The target is a hemerythrin-like domain-containing protein from Eubacteriales.

Target sequence: MINQIINKQHQEIKQIIRELREDIYEESEVSANSLWIALKIGTLNGIMQMHLKYEDDYLYPALLNDKENEKLSDIVSKFVEEMGDLAQVFKDYQQKYLRHPEDIKQNTKEFVNDTKQILDAIAVRVDCEEEELFKTIM

Starting binder sequence: MKLTKKEKKKKKRKKRRKEIERLFKLLDEMEEEDSEIYSAGAIIIDSLIEPFGDEDDLREALIELQEEIEEEEE

Folding the sequences together gives this model.
Amino acid sequence: MINQIINKQHQEIKQIIRELREDIYEESEVSANSLWIALKIGTLNGIMQMHLKYEDDYLYPALLNDKENEKLSDIVSKFVEEMGDLAQVFKDYQQKYLRHPEDIKQNTKEFVNDTKQILDAIAVRVDCEEEELFKTIM
Amino acid sequence: MKLTKKEKKKKKRKKRRKEIERLFKLLDEMEEEDSEIYSAGAIIIDSLIEPFGDEDDLREALIELQEEIEEEEE
């Protein structure tokens, strides 16, 4: 049940990342598509917030109540810290680029590089969750 | 493998149109306060509103995107 919901959220996140990587591949098309890209990044942020809230409300409490597994508590604490760091990075990114999508046109190269970095960080985090959580739960 | 440039552009426009329609639907559902469907959609929409200013600004941005798609189809 919880694993199915997490997997669905992970697939949604991965799909948007794939689409955004395609959207920013050609720097010349980024300027013409700045509003569309801003919309998709905002959607990704919303899906990430939903995912984080689900983990905080359901997944992590369920895992931490299993007192037979102290290694799991360490893994969860690590994930909570990493998600907090990532959330702050994403917030700073949104303030820099997304309030005024026309600013993307003026800073296209920097926007593409920063967007690649945040997409990679999210993808690594999702992959780490799948690797660590599947091994622990299964 | 051999999608032409025109075919890729048409496929991209169709996908974008569907996404804009989905976001309008989510916005309308938030106004209806359907709690079972609302919770997931509300979080996504609330995260979109702030970058664009407010709900009216988000709707205006979506309308602008629809107009861009229609202009490309001429």

Every structure and binding change here is a computer model's prediction, not a measurement.

Does making A40G and L62V together cost us any predicted binding? Yes, it does. The binder's A40 in helix 2 rests against the target's M50, and its L62 in helix 3 against the target's L39. The variant has no reliable bound structure, so we can only infer that trimming these side chains, or loosening a helix with glycine, is the trouble. The starting design remains the running best.

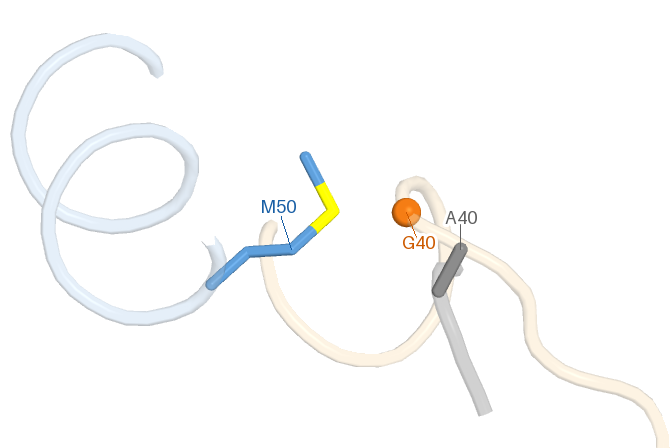
A40G beside the target's M50, with the old side chain gray, the new one orange and target residues blue. Each close-up shows one of several predicted models, with close polar atoms joined by dashes; only those that persist from model to model count as bonds in the text.

True or false: G41D with E68Q would boost the binder's predicted affinity. True, it goes up. Position 41 in helix 2 has no lasting target contact before or after, while Q68 in helix 3 now grazes the target's A32 and W36. The binder's E50 also gains a salt bridge to the target's R99. These modest changes do not say which mutation helps, and both enter the running best.

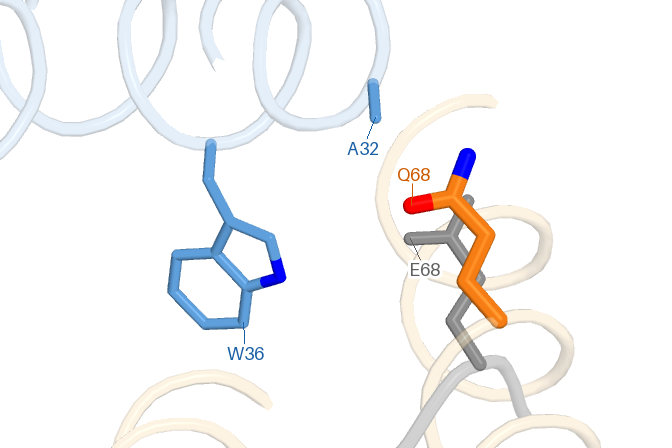
E68Q with the target's A32 and W36.

What is the expected affinity change for K12R with R16K, both in helix 1? None to speak of. Lysine at 16 keeps arginine's hydrogen bond to the target's N33 and its packing on W36, as befits another long, positive side chain. R12 drops the salt bridge that K12 makes with the target's D23, apparently at little cost. Neither mutation is kept.

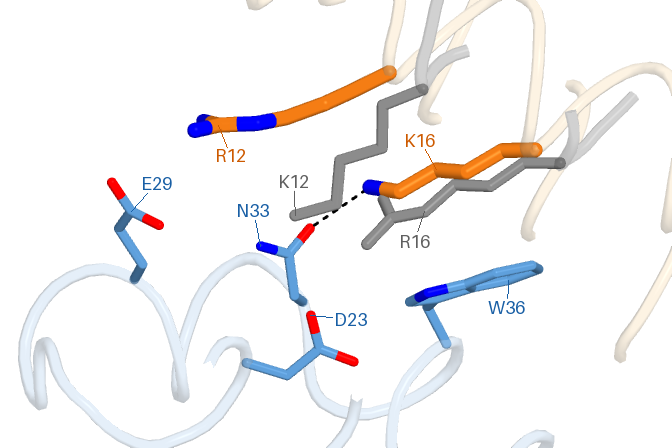
R16K and K12R with the target's D23, E29, N33 and W36.

Is the pair P51M and L58P likely to be harmful to binding? Yes, likely harmful. In helix 2, methionine at 51 keeps proline's contact with the target's L98 but trades Q94 for A38 and G42. Proline at 58 loses leucine's light touch on the target's L39 and may distort helix 3. The binder's F52 also leaves L39, so disturbed hydrophobic packing is a plausible cause. The running best stands.

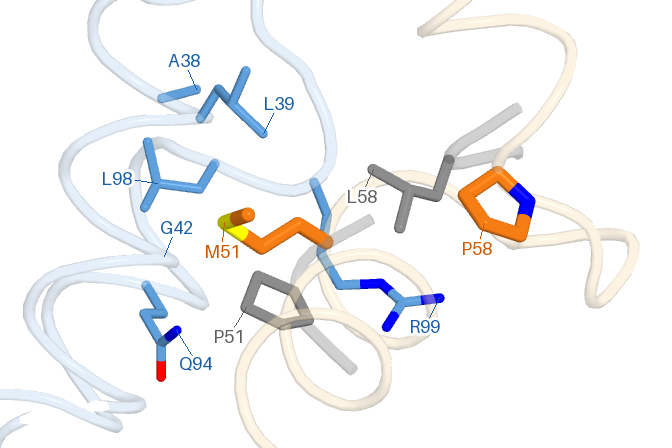
P51M and L58P with the target's A38, L39, G42, Q94, L98 and R99.

Do E19G and E64S cost us anything in modelled binding? Yes, binding is lost. The binder's E19 in helix 1 lies against the target's W36, and its E64 in helix 3 against L35. Glycine gives up that contact and serine hardly reaches. Glutamate has a nonpolar stem, which probably helps cover these hydrophobic residues. We keep both glutamates.

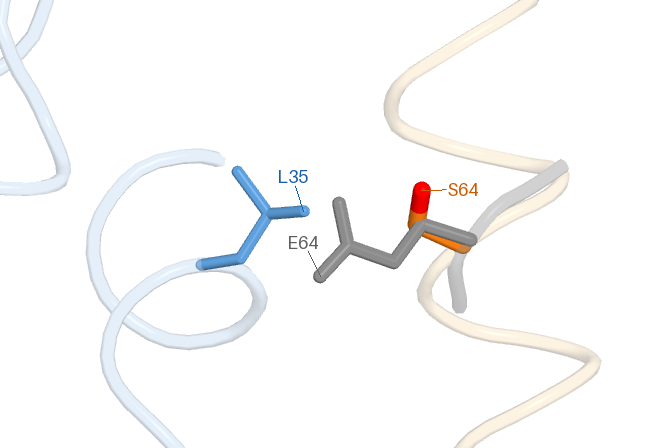
E64S beside the target's L35.

True or false: R16M with I44W would raise the computed affinity. False; it stays about level. Methionine at 16 still lies on the target's W36 but loses the hydrogen bond to N33. In helix 2, tryptophan at 44 adds the target's T43 and M50 to isoleucine's G46 and I47, while the binder's L48 slips off L39. Gains and losses may cancel, and neither mutation is carried forward.

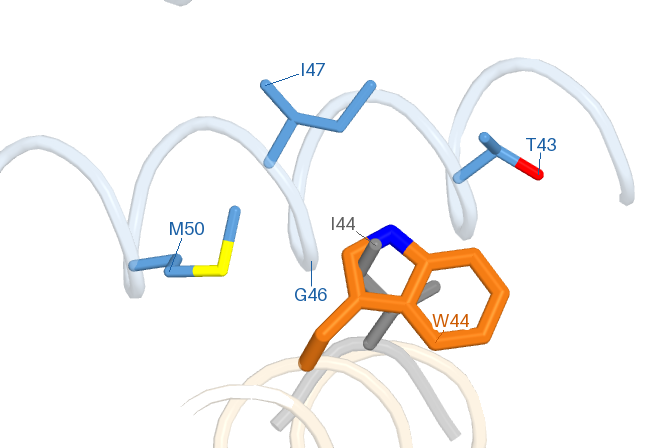
I44W with the target's T43, G46, I47 and M50.

What affinity change should we expect from A40K with I44V? Essentially none. Lysine at 40 packs against the target's M50 as alanine does, presumably through its carbon chain. The shorter valine at 44 keeps the target's I47 and lets go of G46. Position 44 seems forgiving about size, and the running best is unchanged.

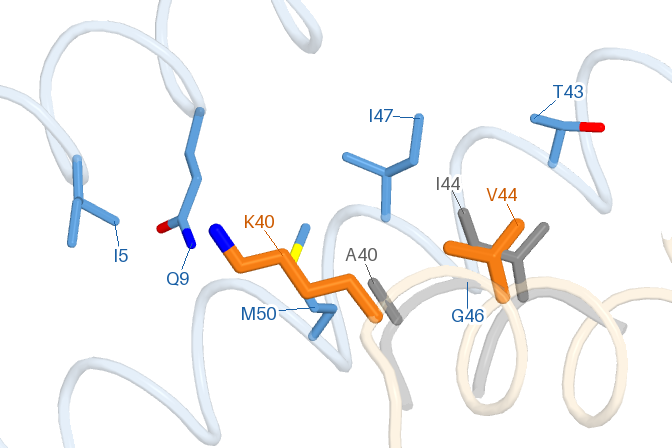
I44V and A40K with the target's I5, Q9, T43, G46, I47 and M50.

Is I44V with E50G likely to harm binding? No, it is likely neutral. This time V44 reaches the target's T43 as well as G46 and I47. Glycine at 50 in helix 2 gives up both a salt bridge and a backbone hydrogen bond to the target's R99. Those links appear dispensable, perhaps because water competes for exposed polar groups. This variant is also set aside.

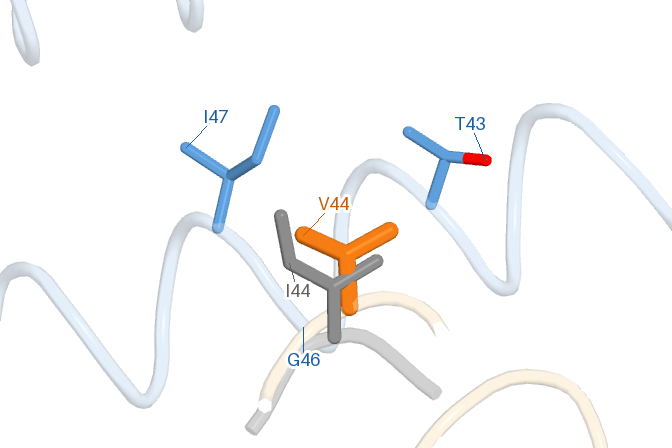
I44V with the target's T43, G46 and I47.

Do L23D and L58Q carry a price in predicted binding? Yes, a large one. The binder's L23 in helix 1 packs against the target's L39, which L58 in helix 3 also brushes. No dependable pose emerges for the variant. Replacing leucines with charged and polar groups beside a hydrophobic residue is a likely cause, since burying them means stripping away their water. Both leucines stay.

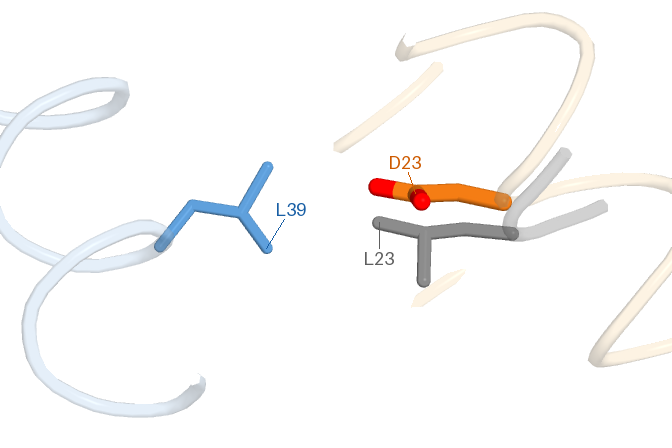
L23D, with the variant laid onto the earlier design's pose, beside the target's L39.

True or false: I44V with P51V would improve the modelled affinity. True, it rises. V44 sits on the target's T43 and G46 instead of G46 and I47, and V51 keeps proline's contacts with Q94 and L98. The binder's S47 gains hydrogen bonds to the target's N45 and the backbone of G42. Valine restores the backbone NH that proline lacks, which may let helix 2 settle differently. The earlier level results with I44V hint that P51V matters, but it is never tried alone. This pair joins the running best.

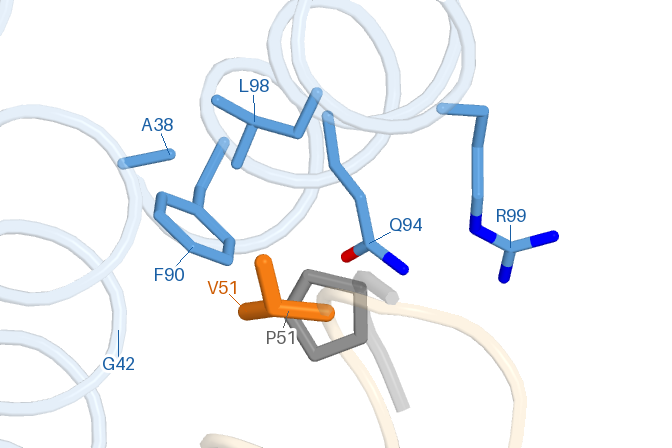
P51V with the target's A38, G42, F90, Q94, L98 and R99.

What is the expected affinity change for I20A with L48Y? A large decrease. The binder's I20 in helix 1 meets the target's W36, and its L48 in helix 2 fits against L39 and G42. The variant cannot be placed on the target with confidence. Alanine may leave a gap, and tyrosine may be too bulky where the helices approach closely. We keep neither.

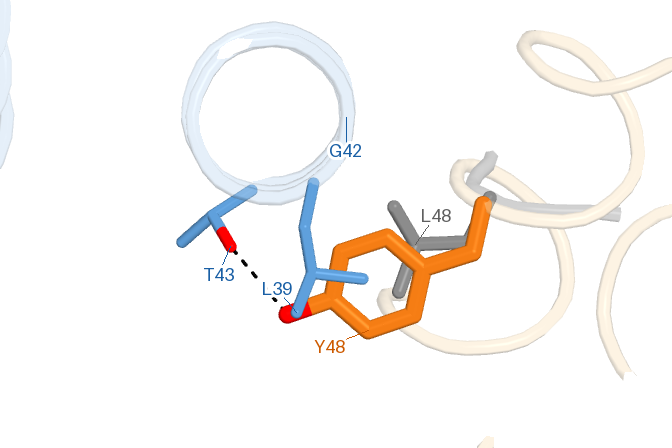
L48Y with the target's L39, G42 and T43.

Is combining R16W and V51E likely to hurt binding? No, it is likely neutral. Tryptophan at 16 retains the target's W36 and also leans on N33. Glutamate at 51 keeps L98, exchanges Q94 for A38 and hydrogen-bonds to the target's G42 backbone. Contacts are lost elsewhere, including the binder's I20 against W36, which may offset the new ones. The running best holds.

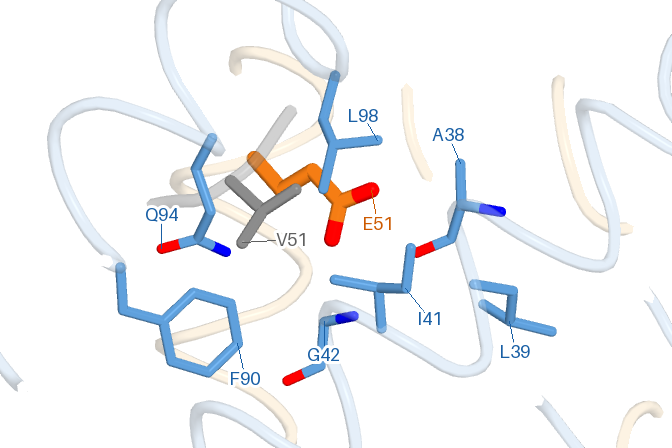
V51E with the target's A38, L39, I41, G42, F90, Q94 and L98.

Do S39E and I43F, both in helix 2, cost us any computed binding? No, they gain binding. Isoleucine at 43 touches the target's G46 and M50, whereas phenylalanine spreads over Q49 and K53 too. A flat ring plausibly suits the open surface above a glycine. E39 just reaches the target's oppositely charged K53, where serine has no steady contact, so it may contribute as well. Both mutations enter the running best.

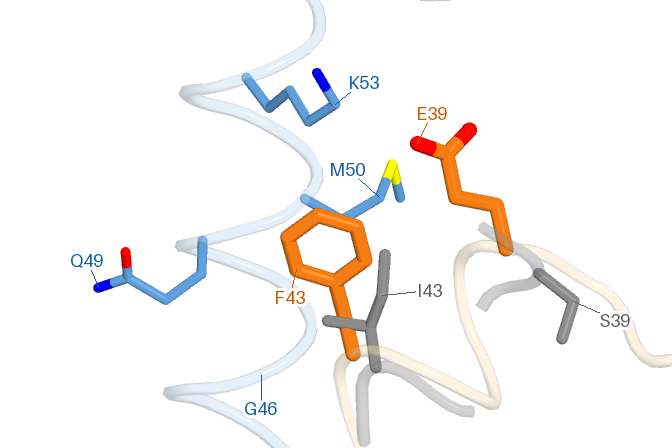
I43F and S39E with the target's G46, Q49, M50 and K53.

True or false: F43V with S47P would strengthen predicted binding. False; it falls sharply. Of the surface that F43 covers, valine retains only the target's M50. Proline at 47 touches the target's G46 but loses serine's hydrogen bonds to G42 and N45, and it may kink helix 2. Either change could account for the drop, and both are discarded.

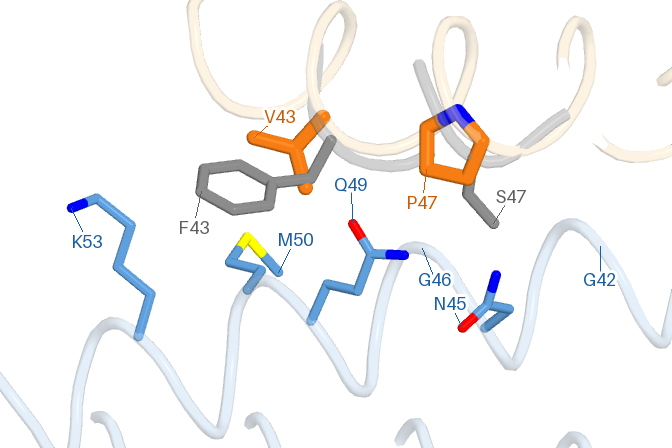
F43V and S47P with the target's G42, N45, G46, Q49, M50 and K53.

What is the expected affinity change for R16P with L65I? A decrease. In the running best, R16 forms a salt bridge with the target's D23 and a hydrogen bond with N33; proline keeps only the packing on W36. The binder's K12 and K15 lose their salt bridges too, suggesting a disturbed helix 1. In helix 3, isoleucine at 65 adds the target's L39 to leucine's L35 and W36. The pair is not kept.

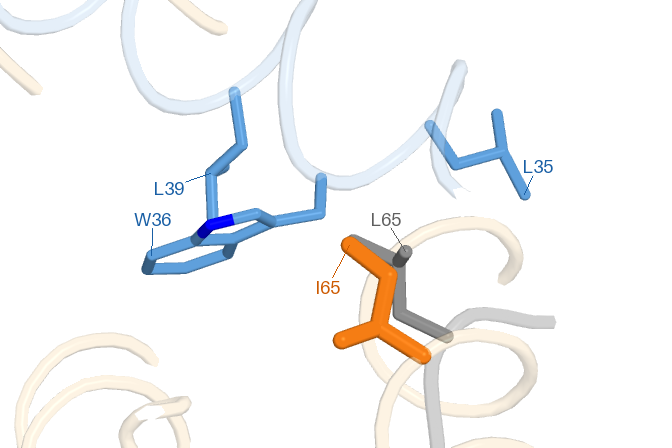
L65I with the target's L35, W36 and L39.

Is S47Q with E64M likely to be bad for binding? Yes, likely harmful. Glutamine at 47 keeps the hydrogen bond to the target's N45 and packs against N45 and G46, but loses the bond to the G42 backbone. The binder's F43 also comes off G46, so the longer side chain may be nudging helix 2 away. M64 meets the target's L35 just as glutamate does. The running best stays.

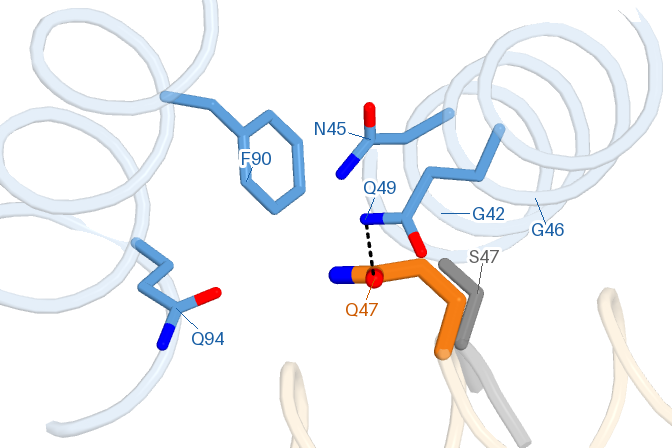
S47Q with the target's G42, N45, G46, Q49, F90 and Q94.

Do R16E and L65V cost us anything in modelled binding? Yes, it weakens. Glutamate at 16 packs on and hydrogen-bonds to the target's W36, but loses N33 and puts a negative charge near D23 in place of a salt bridge. V65 adds the target's L39 to L35 and W36, while the binder's L23 loses L39. Repulsion is a reasonable suspect, though both trials that put a β-branched residue at 65 fare worse. Neither mutation is adopted.

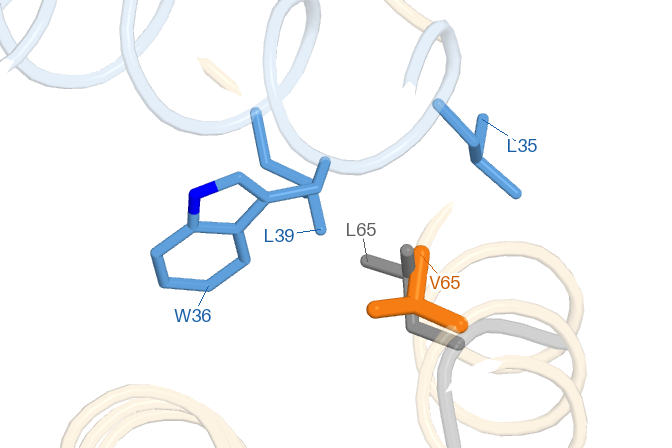
L65V with the target's L35, W36 and L39.

True or false: L48F with G53N would boost the predicted affinity. False; it drops steeply. F48 meets the target's L39 and G42 as leucine does, but the binder's F52 loses A38 and L39, and its R16 loses D23. As with tyrosine, a ring at 48 may crowd the site. Asparagine at 53 only skims the target's R99, yet it replaces a loop glycine whose flexibility could matter. Both are left out.

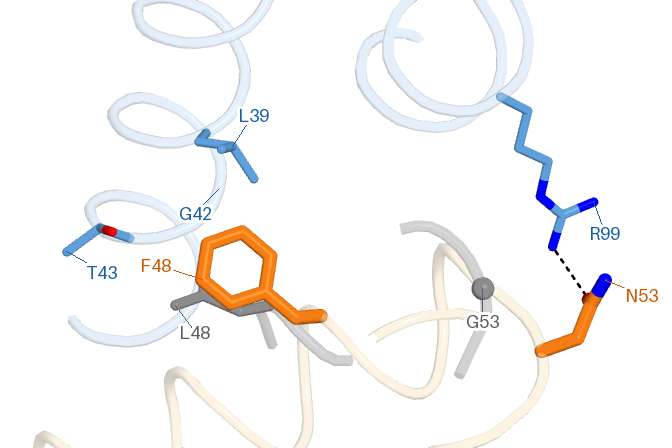
L48F and G53N with the target's L39, G42, T43 and R99.

The best design overall comes from the thirteenth trial and carries S39E, G41D, I43F, I44V, P51V and E68Q. It has a confidently modelled interface and is predicted to bind far better than the start.

Final binder sequence: MKLTKKEKKKKKRKKRRKEIERLFKLLDEMEEEDSEIYEADAFVIDSLIEVFGDEDDLREALIELQEQIEEEEE

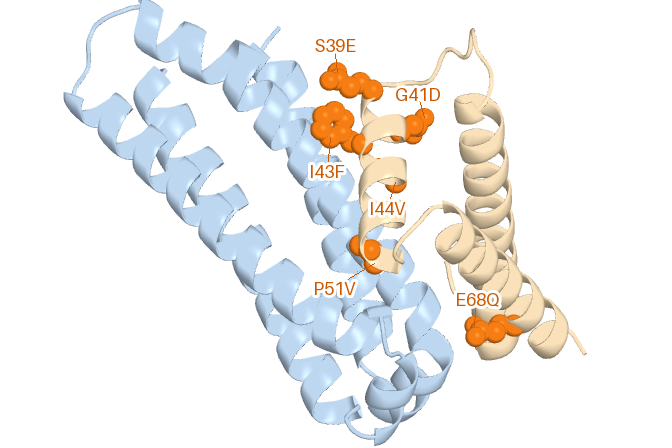
The final complex, with the target pale blue, the binder pale orange and side chains that differ from the start as orange spheres.

So what does this target want? With mutations tried in pairs, each lesson is an inference. The predictions favor hydrophobic cover for the target's L35, W36 and L39, supplied by the binder's I20, L23, L48, F52, L62 and L65 and the stems of E19 and E64. Along helix 2 they favor an aromatic ring at 43 over the target's G46, Q49, M50 and K53, a small hydrogen-bonding serine at 47, leucine at 48, and valine at 51 against the target's L98.

Position 44 accepts hydrophobic side chains of varied size, and the salt bridge from 50 appears optional. At 16, arginine reaches the target's D23, N33 and W36, though lysine, methionine and tryptophan are tolerated. The predictions argue against an acid there, new prolines within helices, rings at 48, and shrinking the side chains around the target's hydrophobic patch or making its leucine partners polar.